Biochemist: What surface does this minibinder cover on its target, inosine-5'-monophosphate dehydrogenase?

The target sequence is: MNILFFLTPKSEVAYVYDTDTLRQAIEKMENHRHASIPVISRKEGRYIGTLTEGDLLWYIKEHGDLSVHRAEDVSIMEVPRNCDNEPVDVDVDMENLLNKAMNQNFVPIIDDRDRFIGIITRKALIQYLCRKLVTVQLEAGGMSIR

The starting binder is: MSISEKIREIRKLLRELLRAYEEEEREGGENGDYDADYDEDNDKIQYLFQRLVRLYMRFMEELAREARRQ

This is the structural model for those sequences.
């Protein structure tokens, strides 16, 4: 199956740009209730990494309490990210995609120029595996009968 | 573990995962927009998903080996 069939396209994904301030990122994550969010290059549309609430908490702990004015002065690119979700190319095979999803809540999908085209979630993969398992069980049953 | 037993185990994990998503979405639905796949710290779903993928991969590898023998 083409993995694009399971894609949540960029237009449907909440993300932040590398040019966003820390305040803008916090507000966007709060409005969408997302604990992690993709970071995209505004100029090139490239996937940069994944910003998490844990990253924000660590930054606040290391740099003291943030005020509204200080959060407006801090670029999100100044916040160290502990672990970026690793992207895969749109041509990835299912096994490699599943391996990535074992350790990442979502898998960023990029094209051959590293541009962000969307994400694939664990839920989408689970639904695929449900269909795949039915097919495999029918094939295994056929082999037993024969 | 036999092929039939592996299929049953995989199906059980799939049901557990789907129930976990339904429970999380139902509880978050009171707020209208919670998505478990954007919660990096959802340990239950991650644990179940990791188990599922490992078992599925081993199962697919065994099927491939059986096909080569025939």
């Amino acid at each position: 199956m083409n993995i694009l069939f399971f894609l949540t396209p960029k237009s449907e994904v909440a993300y932040v740009y590398d040019t966003d301030t820390l305040r803008q990122a916090i507000e966007k994550m709060e409005n969408h209730r997302h604990a992690s969010i993709p970071v995209i290059s505004r100029k090139e549309g490239r996937y940069i990494g994944t910003l998490t609430e844990g990253d924000l908490l660590w930054y606040i702990k290391e740099h003291g309490d943030l005020s509204v004015h200080r959060a407006e002065d801090v670029s999100i690119m100044e916040v160290p990210r502990n672990c970026d979700n690793e992207p895969v190319d749109v041509d990835v095979d299912m096994e490699n995609l599943l391996n990535k999803a074992m350790n990442q809540n979502f898998v960023p999908i990029i094209d051959d120029r590293d541009r962000f085209i969307g994400i694939i979630t664990r839920k989408a993969l689970i639904q695929y595996l449900c269909r795949k398992l039915v097919t495999v069980q029918l094939e295994a049953g056929g082999m037993s009968i024969r | 573990m036999s092929i039939s037993e592996k299929i049953r185990e995989i199906r059980k994990l799939l049901r557990e995962l789907l129930r976990a998503y339904e429970e999380e979405e139902r509880e978050g639905g009171e707020n209208g927009d919670y998505d478990a796949d954007y919660d990096e710290d959802n340990d239950k779903i991650q644990y179940l998903f990791q188990r599922l993928v490992r078992l599925y991969m081993r199962f697919m590898e065994e099927l491939a080996r059986e096909a080569r023998r025939q």

Structural biologist: Its two helices lie across a largely hydrophobic helical patch that includes target Leu98, Met102, Ile126, Leu129 and Leu133, bordered by Arg122 and Lys123. The binder's connecting loop reaches toward target His34, Asn105 and Phe106. All structures and outcomes here are predictions, unsupported by experiment.

Biochemist: What happens when the binder takes Ile10 to Leu, Glu22 to Asp, Glu24 to Met and Asp37 to Val?

Structural biologist: That is predicted to be neutral, so the starting design stays. Leu10 still meets target Leu133, and positions 22 and 24 remain off the interface. Val37 keeps the backbone hydrogen bond to target Asn105 but loses those to Thr121 and Lys123, which suggests they are dispensable.

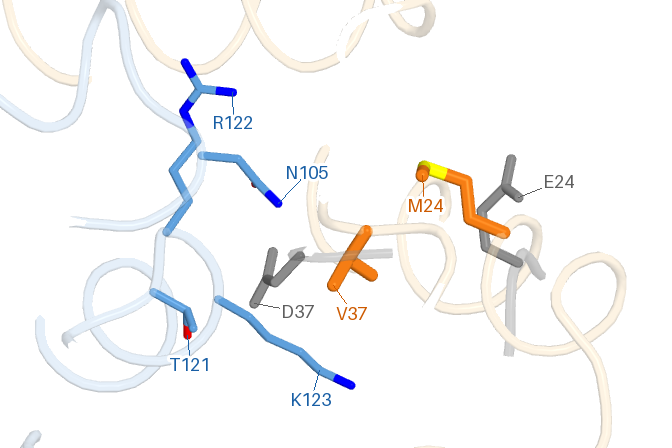
Asp37 to Val and Glu24 to Met, with old side chains gray, new ones orange, and target Asn105, Thr121, Arg122 and Lys123 blue. The close-ups each come from a single predicted structure, whose polar contacts are dashed; the description keeps to bonds found in a majority of the models.

Biochemist: And Tyr38 to His with Asp39 to Leu?

Structural biologist: The modelled interface deteriorates. Tyr38 nestles against target His34, Phe106 and Ile119, with backbone hydrogen bonds to Ala35 and Ser36. His38 holds none of these, Leu39 loses a faint contact, and the binder shifts. The smaller, more polar ring probably anchors the loop less well.

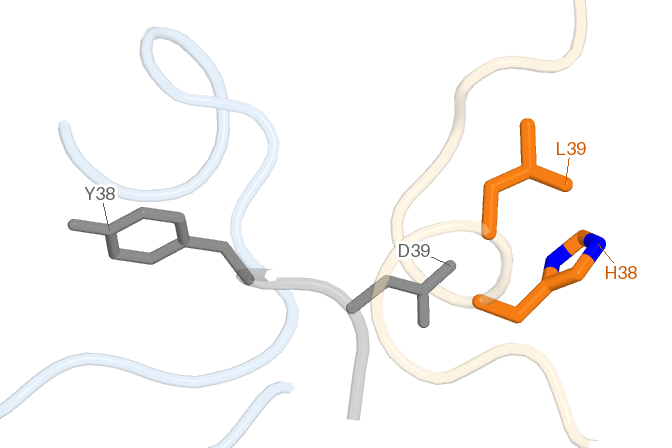
Tyr38 to His and Asp39 to Leu, with the old binder laid onto the new pose.

Biochemist: What about Ile3 to Leu, Tyr38 to Ile, Val53 to Ala and Met57 to Arg?

Structural biologist: This mutant is computed to be unfavorable. Position 38 again disengages and the pose moves. In the second helix, Ala53 and Arg57 both lose contact with target Leu98. Less hydrophobic coverage is a plausible cause, though no single mutation can be blamed.

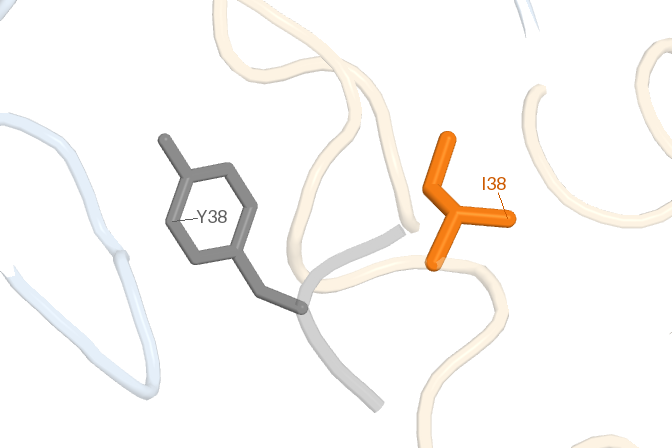
Tyr38 to Ile, with the old binder superimposed on the new pose.

Biochemist: How does Ile45 to Trp with Phe49 to Asp fare?

Structural biologist: Predicted affinity is far lower, and the binder cannot be placed reliably. Ile45 only grazes target Arg122, whereas Phe49 sits among target Ala101, Met102, Arg122, Leu125 and Ile126. A carboxylate in that mostly nonpolar pocket is probably costly, and the bulky tryptophan may contribute.

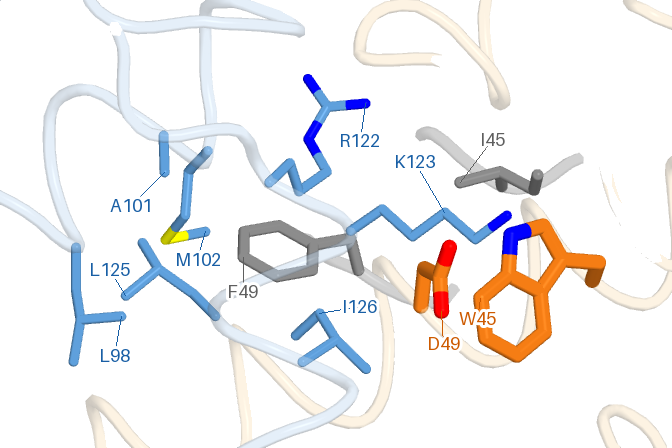
Phe49 to Asp and Ile45 to Trp, with target Ala101, Met102, Arg122, Leu125 and Ile126.

Biochemist: Consider Ile10 to Phe, Asp37 to Asn, Arg54 to Leu and Tyr56 to Met.

Structural biologist: They are strongly disfavored by the calculation. Originally Ile10 touches target Leu133, Arg54 lies against target Met102, and Tyr56 spans target Leu98 and Leu129. Reshaping them might spoil the fit of both helices, but the mutant's placement is too uncertain to tell.

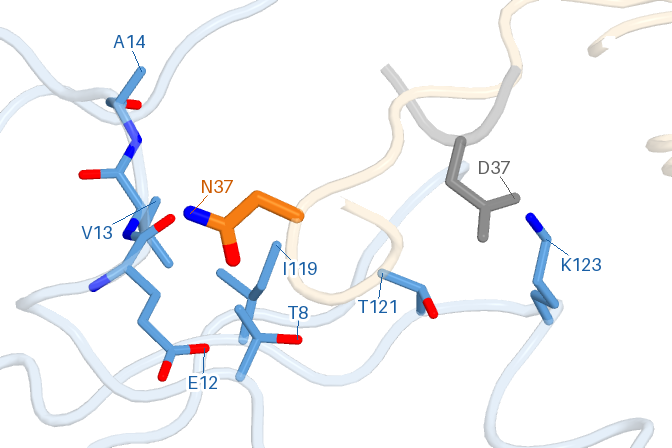
Asp37 to Asn, laid onto the earlier pose, with target Ile119, Thr121 and Lys123 among the residues drawn.

Biochemist: And Leu17 to Tyr, Asp37 to Pro, Glu40 to Gln and Arg54 to Gln?

Structural biologist: That set is predicted to be highly deleterious, leaving no trustworthy pose. Leu17 rests against target Ile126, where tyrosine may be too large. Proline could also distort the loop where its backbone bonds to target Asn105. Both explanations are conjecture.

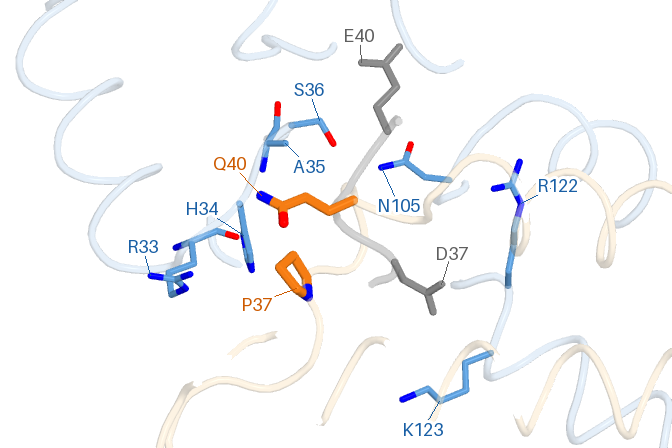
Asp37 to Pro and Glu40 to Gln, laid onto the earlier pose, with target Ala35, Ser36, Asn105 and Lys123.

Biochemist: What do Asp33 to Asn and Arg54 to Asp do?

Structural biologist: Predicted affinity is lower. Uncharged Asn33 loses the salt bridge to target Arg33, and the short Asp54 no longer reaches target Met102. Binder Gln46 also lets go of target Arg122, so the cost may be spread over several sites.

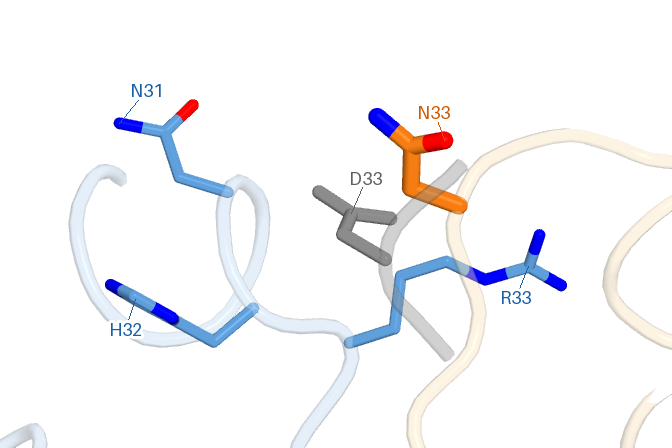
Asp33 to Asn, with target Asn31, His32 and Arg33.

Biochemist: How about Phe49 to Leu with Leu52 to Phe?

Structural biologist: The modelled interface deteriorates sharply, and no dependable placement emerges. The swap preserves composition, so shape appears to matter beyond hydrophobicity. Leu49 may underfill its pocket, while Phe52 may crowd target Leu129, which the original leucine touches.

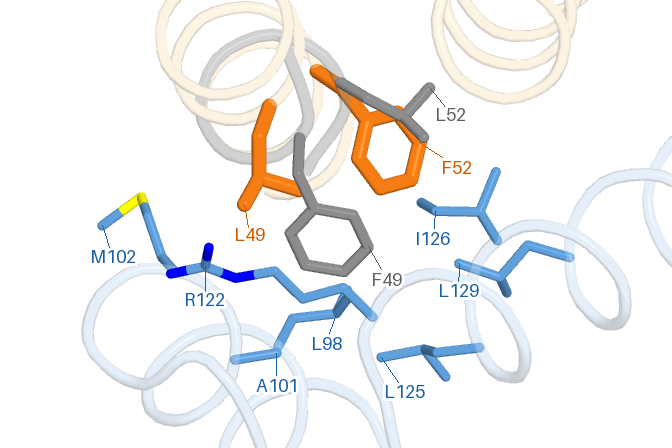
Phe49 to Leu and Leu52 to Phe, with target Met102, Arg122, Ile126 and Leu129.

Biochemist: And Glu40 to Met with Gln46 to Glu?

Structural biologist: Predicted affinity is about the same, so neither is kept. Met40 settles against target Ser36 and Thr52, and Glu46 turns a hydrogen bond with target Arg122 into a salt bridge. Binder Asp33 loses some packing against target Arg33. New contacts evidently need not bring a net gain.

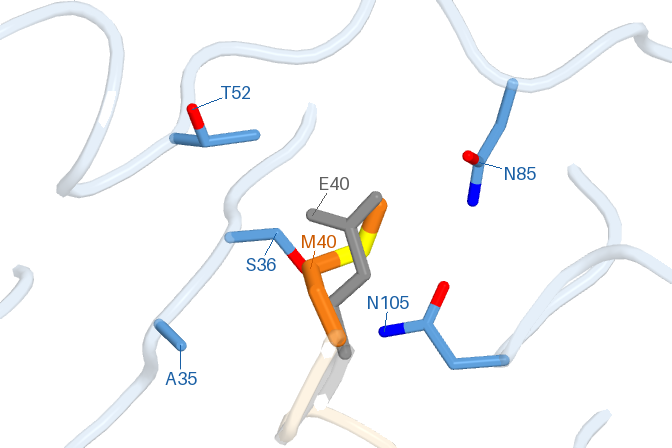
Glu40 to Met, with target Ala35, Ser36, Thr52 and Asn105.

Biochemist: What of Arg11 to Thr, Asp33 to Gln, Glu40 to Ser and Val53 to Ile?

Structural biologist: Together they are computed to be unfavorable. Thr11 gives up the hydrogen bond to target Gln137, and Gln33 the salt bridge to target Arg33. Ile53 retains target Leu98 and Met102, so the polar losses may matter more, although binder Leu14 and Arg54 also lose packing.

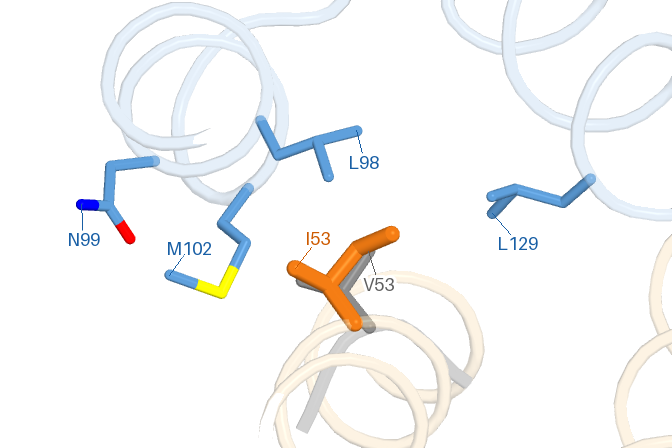
Val53 to Ile, with target Leu98, Asn99, Met102 and Leu129.

Biochemist: How does Ile10 to Val with Leu52 to Tyr turn out?

Structural biologist: It is predicted to be deleterious, with a pose too uncertain to interpret. Ile10 and Leu52 cover target Leu133 and Leu129, respectively. Both mutants with a ring at 52 fare poorly, hinting at limited room, but each carries another mutation.

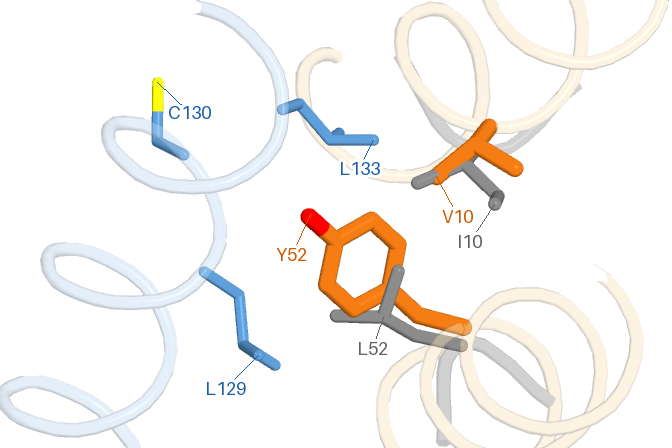
Leu52 to Tyr and Ile10 to Val, with target Leu129, Cys130 and Leu133.

Biochemist: And Asp33 to Glu with Met60 to Ala?

Structural biologist: The pair is disfavored by the calculation. Glu33 keeps the charge yet loses the salt bridge to target Arg33, and binder Gln46 loses its hydrogen bond to target Arg122. Position 60 has no stable target contact either way, though shortening it might affect the binder's own packing.

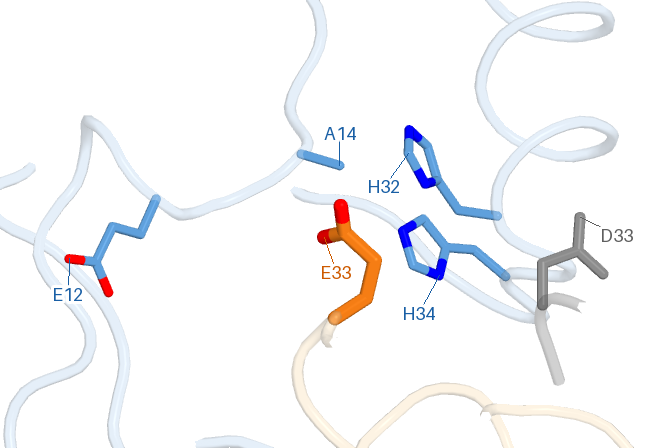
Asp33 to Glu, with the old binder laid onto the new pose beside target Glu12, Ala14, His32 and His34.

Biochemist: What about Ile3 to Leu with Asp41 to Gln?

Structural biologist: The modelled interface improves, making this the best design so far, and both mutations carry forward. Their contacts do not explain it. Ile3 merely brushes target Ala140, and neither new residue engages the target consistently.

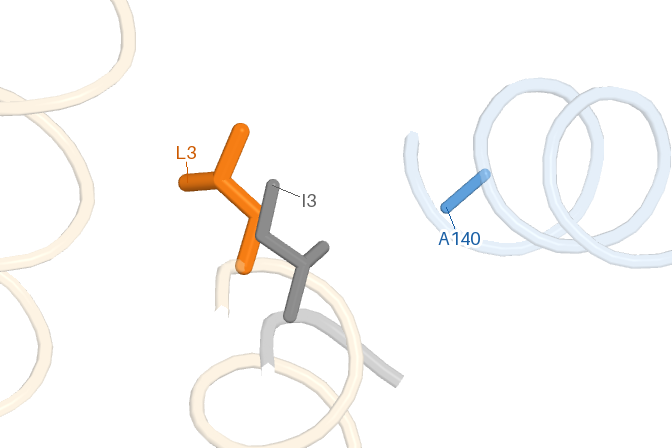
Ile3 to Leu, with target Ala140.

Biochemist: On that background, what do Leu14 to Ile and Ala20 to Leu do?

Structural biologist: They are predicted to be beneficial, and both are kept. Ile14 meets the same target residues, Ile126, Leu129 and Cys130, while Leu20 stays off the interface. The pose shifts, bringing binder Tyr56 against target Lys132 and parting binder Asp37 from target Thr121. The helices may seat better, but the credit cannot be divided.

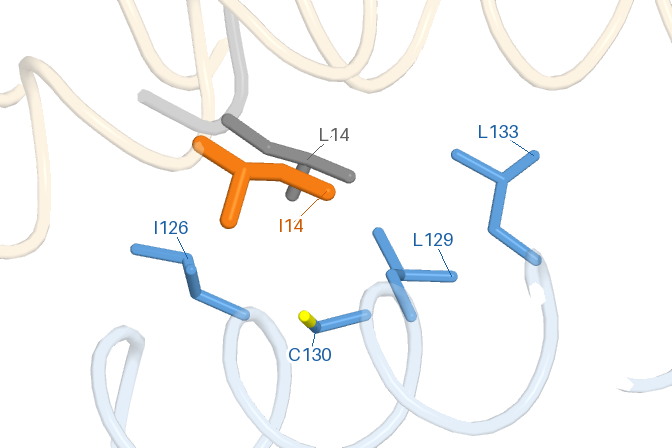
Leu14 to Ile, with target Ile126, Leu129, Cys130 and Leu133.

Biochemist: And Asp37 to Met with Phe49 to Trp?

Structural biologist: Predicted affinity is much lower than for the best design so far. The contacts hardly explain it: Trp49 keeps its neighbors and adds target Leu98 and a hydrogen bond to the Ala101 backbone, while Met37 reaches target Asn105 and Thr121. However, binder Gln50 and Arg54 lose interactions with target Met102, so the larger ring may disturb its surroundings.

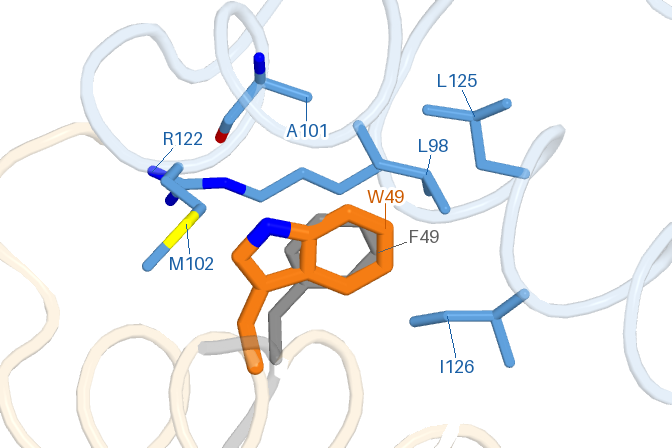
Phe49 to Trp, with target Leu98, Ala101, Met102, Arg122, Leu125 and Ile126.

Biochemist: Consider Arg11 to Phe, Tyr34 to Glu, Asp37 to Val and Gln46 to Asp.

Structural biologist: This mutant is computed to be favorable and becomes the best design so far. Phe11 trades a hydrogen bond to target Gln137 for broader packing across Leu133, Val134 and Gln137. Asp46 forms a salt bridge with target Arg122 in place of a hydrogen bond, Glu34 skims target Lys123, and Val37 makes no lasting contact. As the binder shifts, its Tyr56 and Phe59 also reach target Leu133. Hydrophobic coverage and charge pairing may both help.

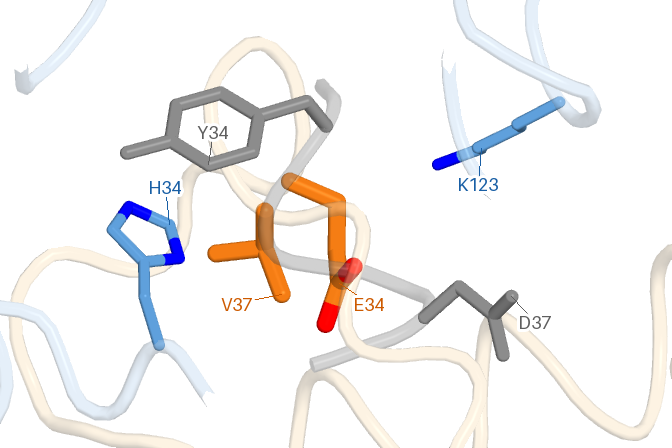
Tyr34 to Glu and Asp37 to Val, with the old binder laid onto the new pose beside target His34 and Lys123.

Biochemist: What happens with Leu17 to Ile, Glu40 to Arg, Asp46 to Ser and Phe49 to Pro?

Structural biologist: The modelled interface deteriorates severely, and the binder's position becomes unreliable. Both acids that pair with target Arg122 disappear, one replaced by a potentially repulsive arginine. Proline removes the pocket-filling ring and probably disrupts the second helix.

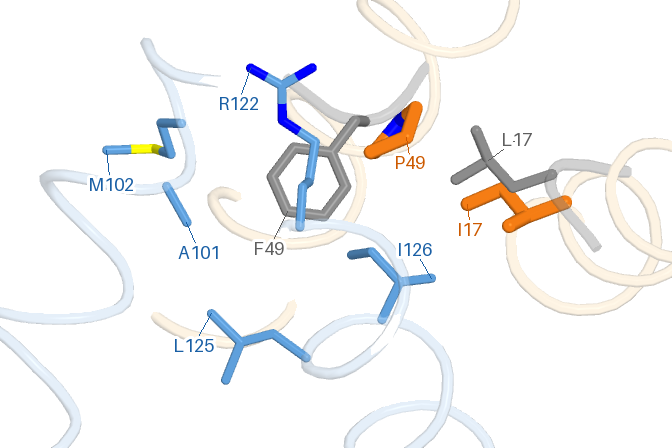
Phe49 to Pro and Leu17 to Ile, with target Ala101, Met102, Arg122, Leu125 and Ile126.

Biochemist: And Ser4 to Glu with Arg58 to Glu?

Structural biologist: They are predicted to be neutral and are not adopted. Glu4 loses serine's hydrogen bond to the backbone of target Arg146, while position 58 remains out of contact. A bond to the very end of the target chain may be worth little.

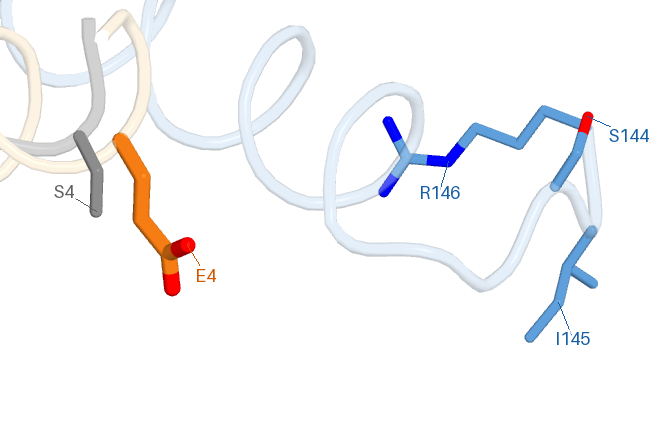
Ser4 to Glu, with target Ser144, Ile145 and Arg146.

Biochemist: How about Glu34 to Thr with Val37 to Ala?

Structural biologist: Predicted affinity is essentially unchanged, so the best design so far stands. Only a glancing contact with target Lys123 is lost. This suggests that the earlier gain owes more to Phe11, Asp46 or both than to these loop positions.

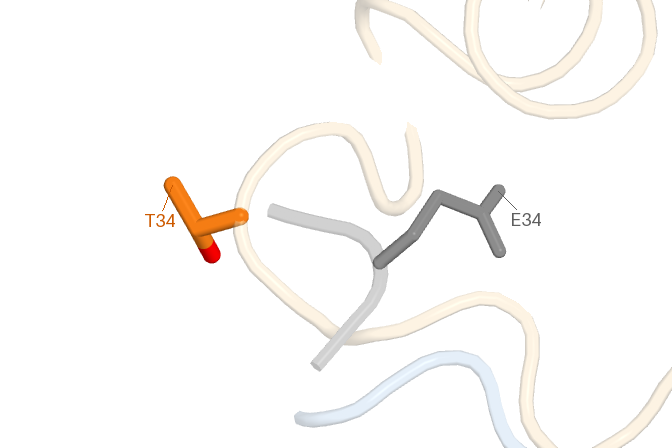
Glu34 to Thr, with the old binder overlaid on the new pose.

Biochemist: Which design is best overall?

Structural biologist: It carries Ile3 to Leu, Arg11 to Phe, Leu14 to Ile, Ala20 to Leu, Tyr34 to Glu, Asp37 to Val, Asp41 to Gln and Gln46 to Asp. It is strongly favored over the start by the calculation, and its interface is confidently modelled.

Its sequence is: MSLSEKIREIFKLIRELLRLYEEEEREGGENGDEDAVYDEQNDKIDYLFQRLVRLYMRFMEELAREARRQ

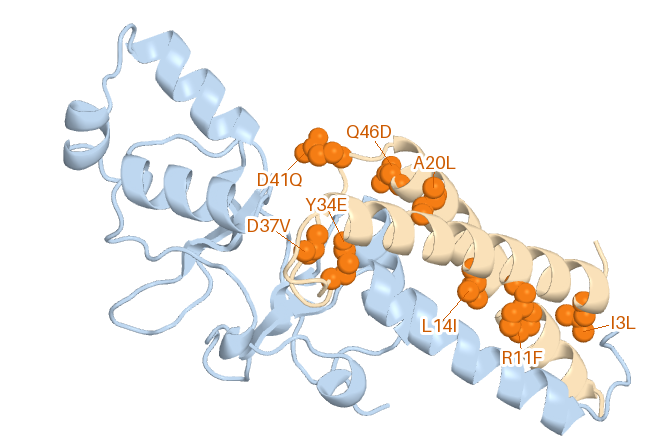
The final complex, with the target pale blue, the binder pale orange and side chains that differ from the start as orange spheres.

Biochemist: So what does this target want from a binder?

Structural biologist: The predictions favor a closely fitted hydrophobic face. Binder Phe49 occupies the pocket formed by target Ala101, Met102, Arg122 and Ile126, while binder Leu52, Val53, Tyr56 and Met57 cover the patch around target Leu98 and Leu129. On the first helix, aliphatic residues at 10, 14, 17 and 18 follow the target from Ile126 to Leu133, and Phe11 extends that coverage.

At the edges, the favored design places acids against basic residues: Glu25 by target Lys123, and Glu40 and Asp46 by target Arg122. Its loop keeps Tyr38 against target His34, Phe106 and Ile119, whereas positions 34 and 37 tolerate some variation.

The predictions argue against replacing Phe49, even with leucine or tryptophan, and against losing Tyr38, putting a ring at 52 or introducing proline at the interface. On the starting design, replacing Asp33 is also disfavored. Since every mutant combines mutations, these preferences for individual positions remain inferences.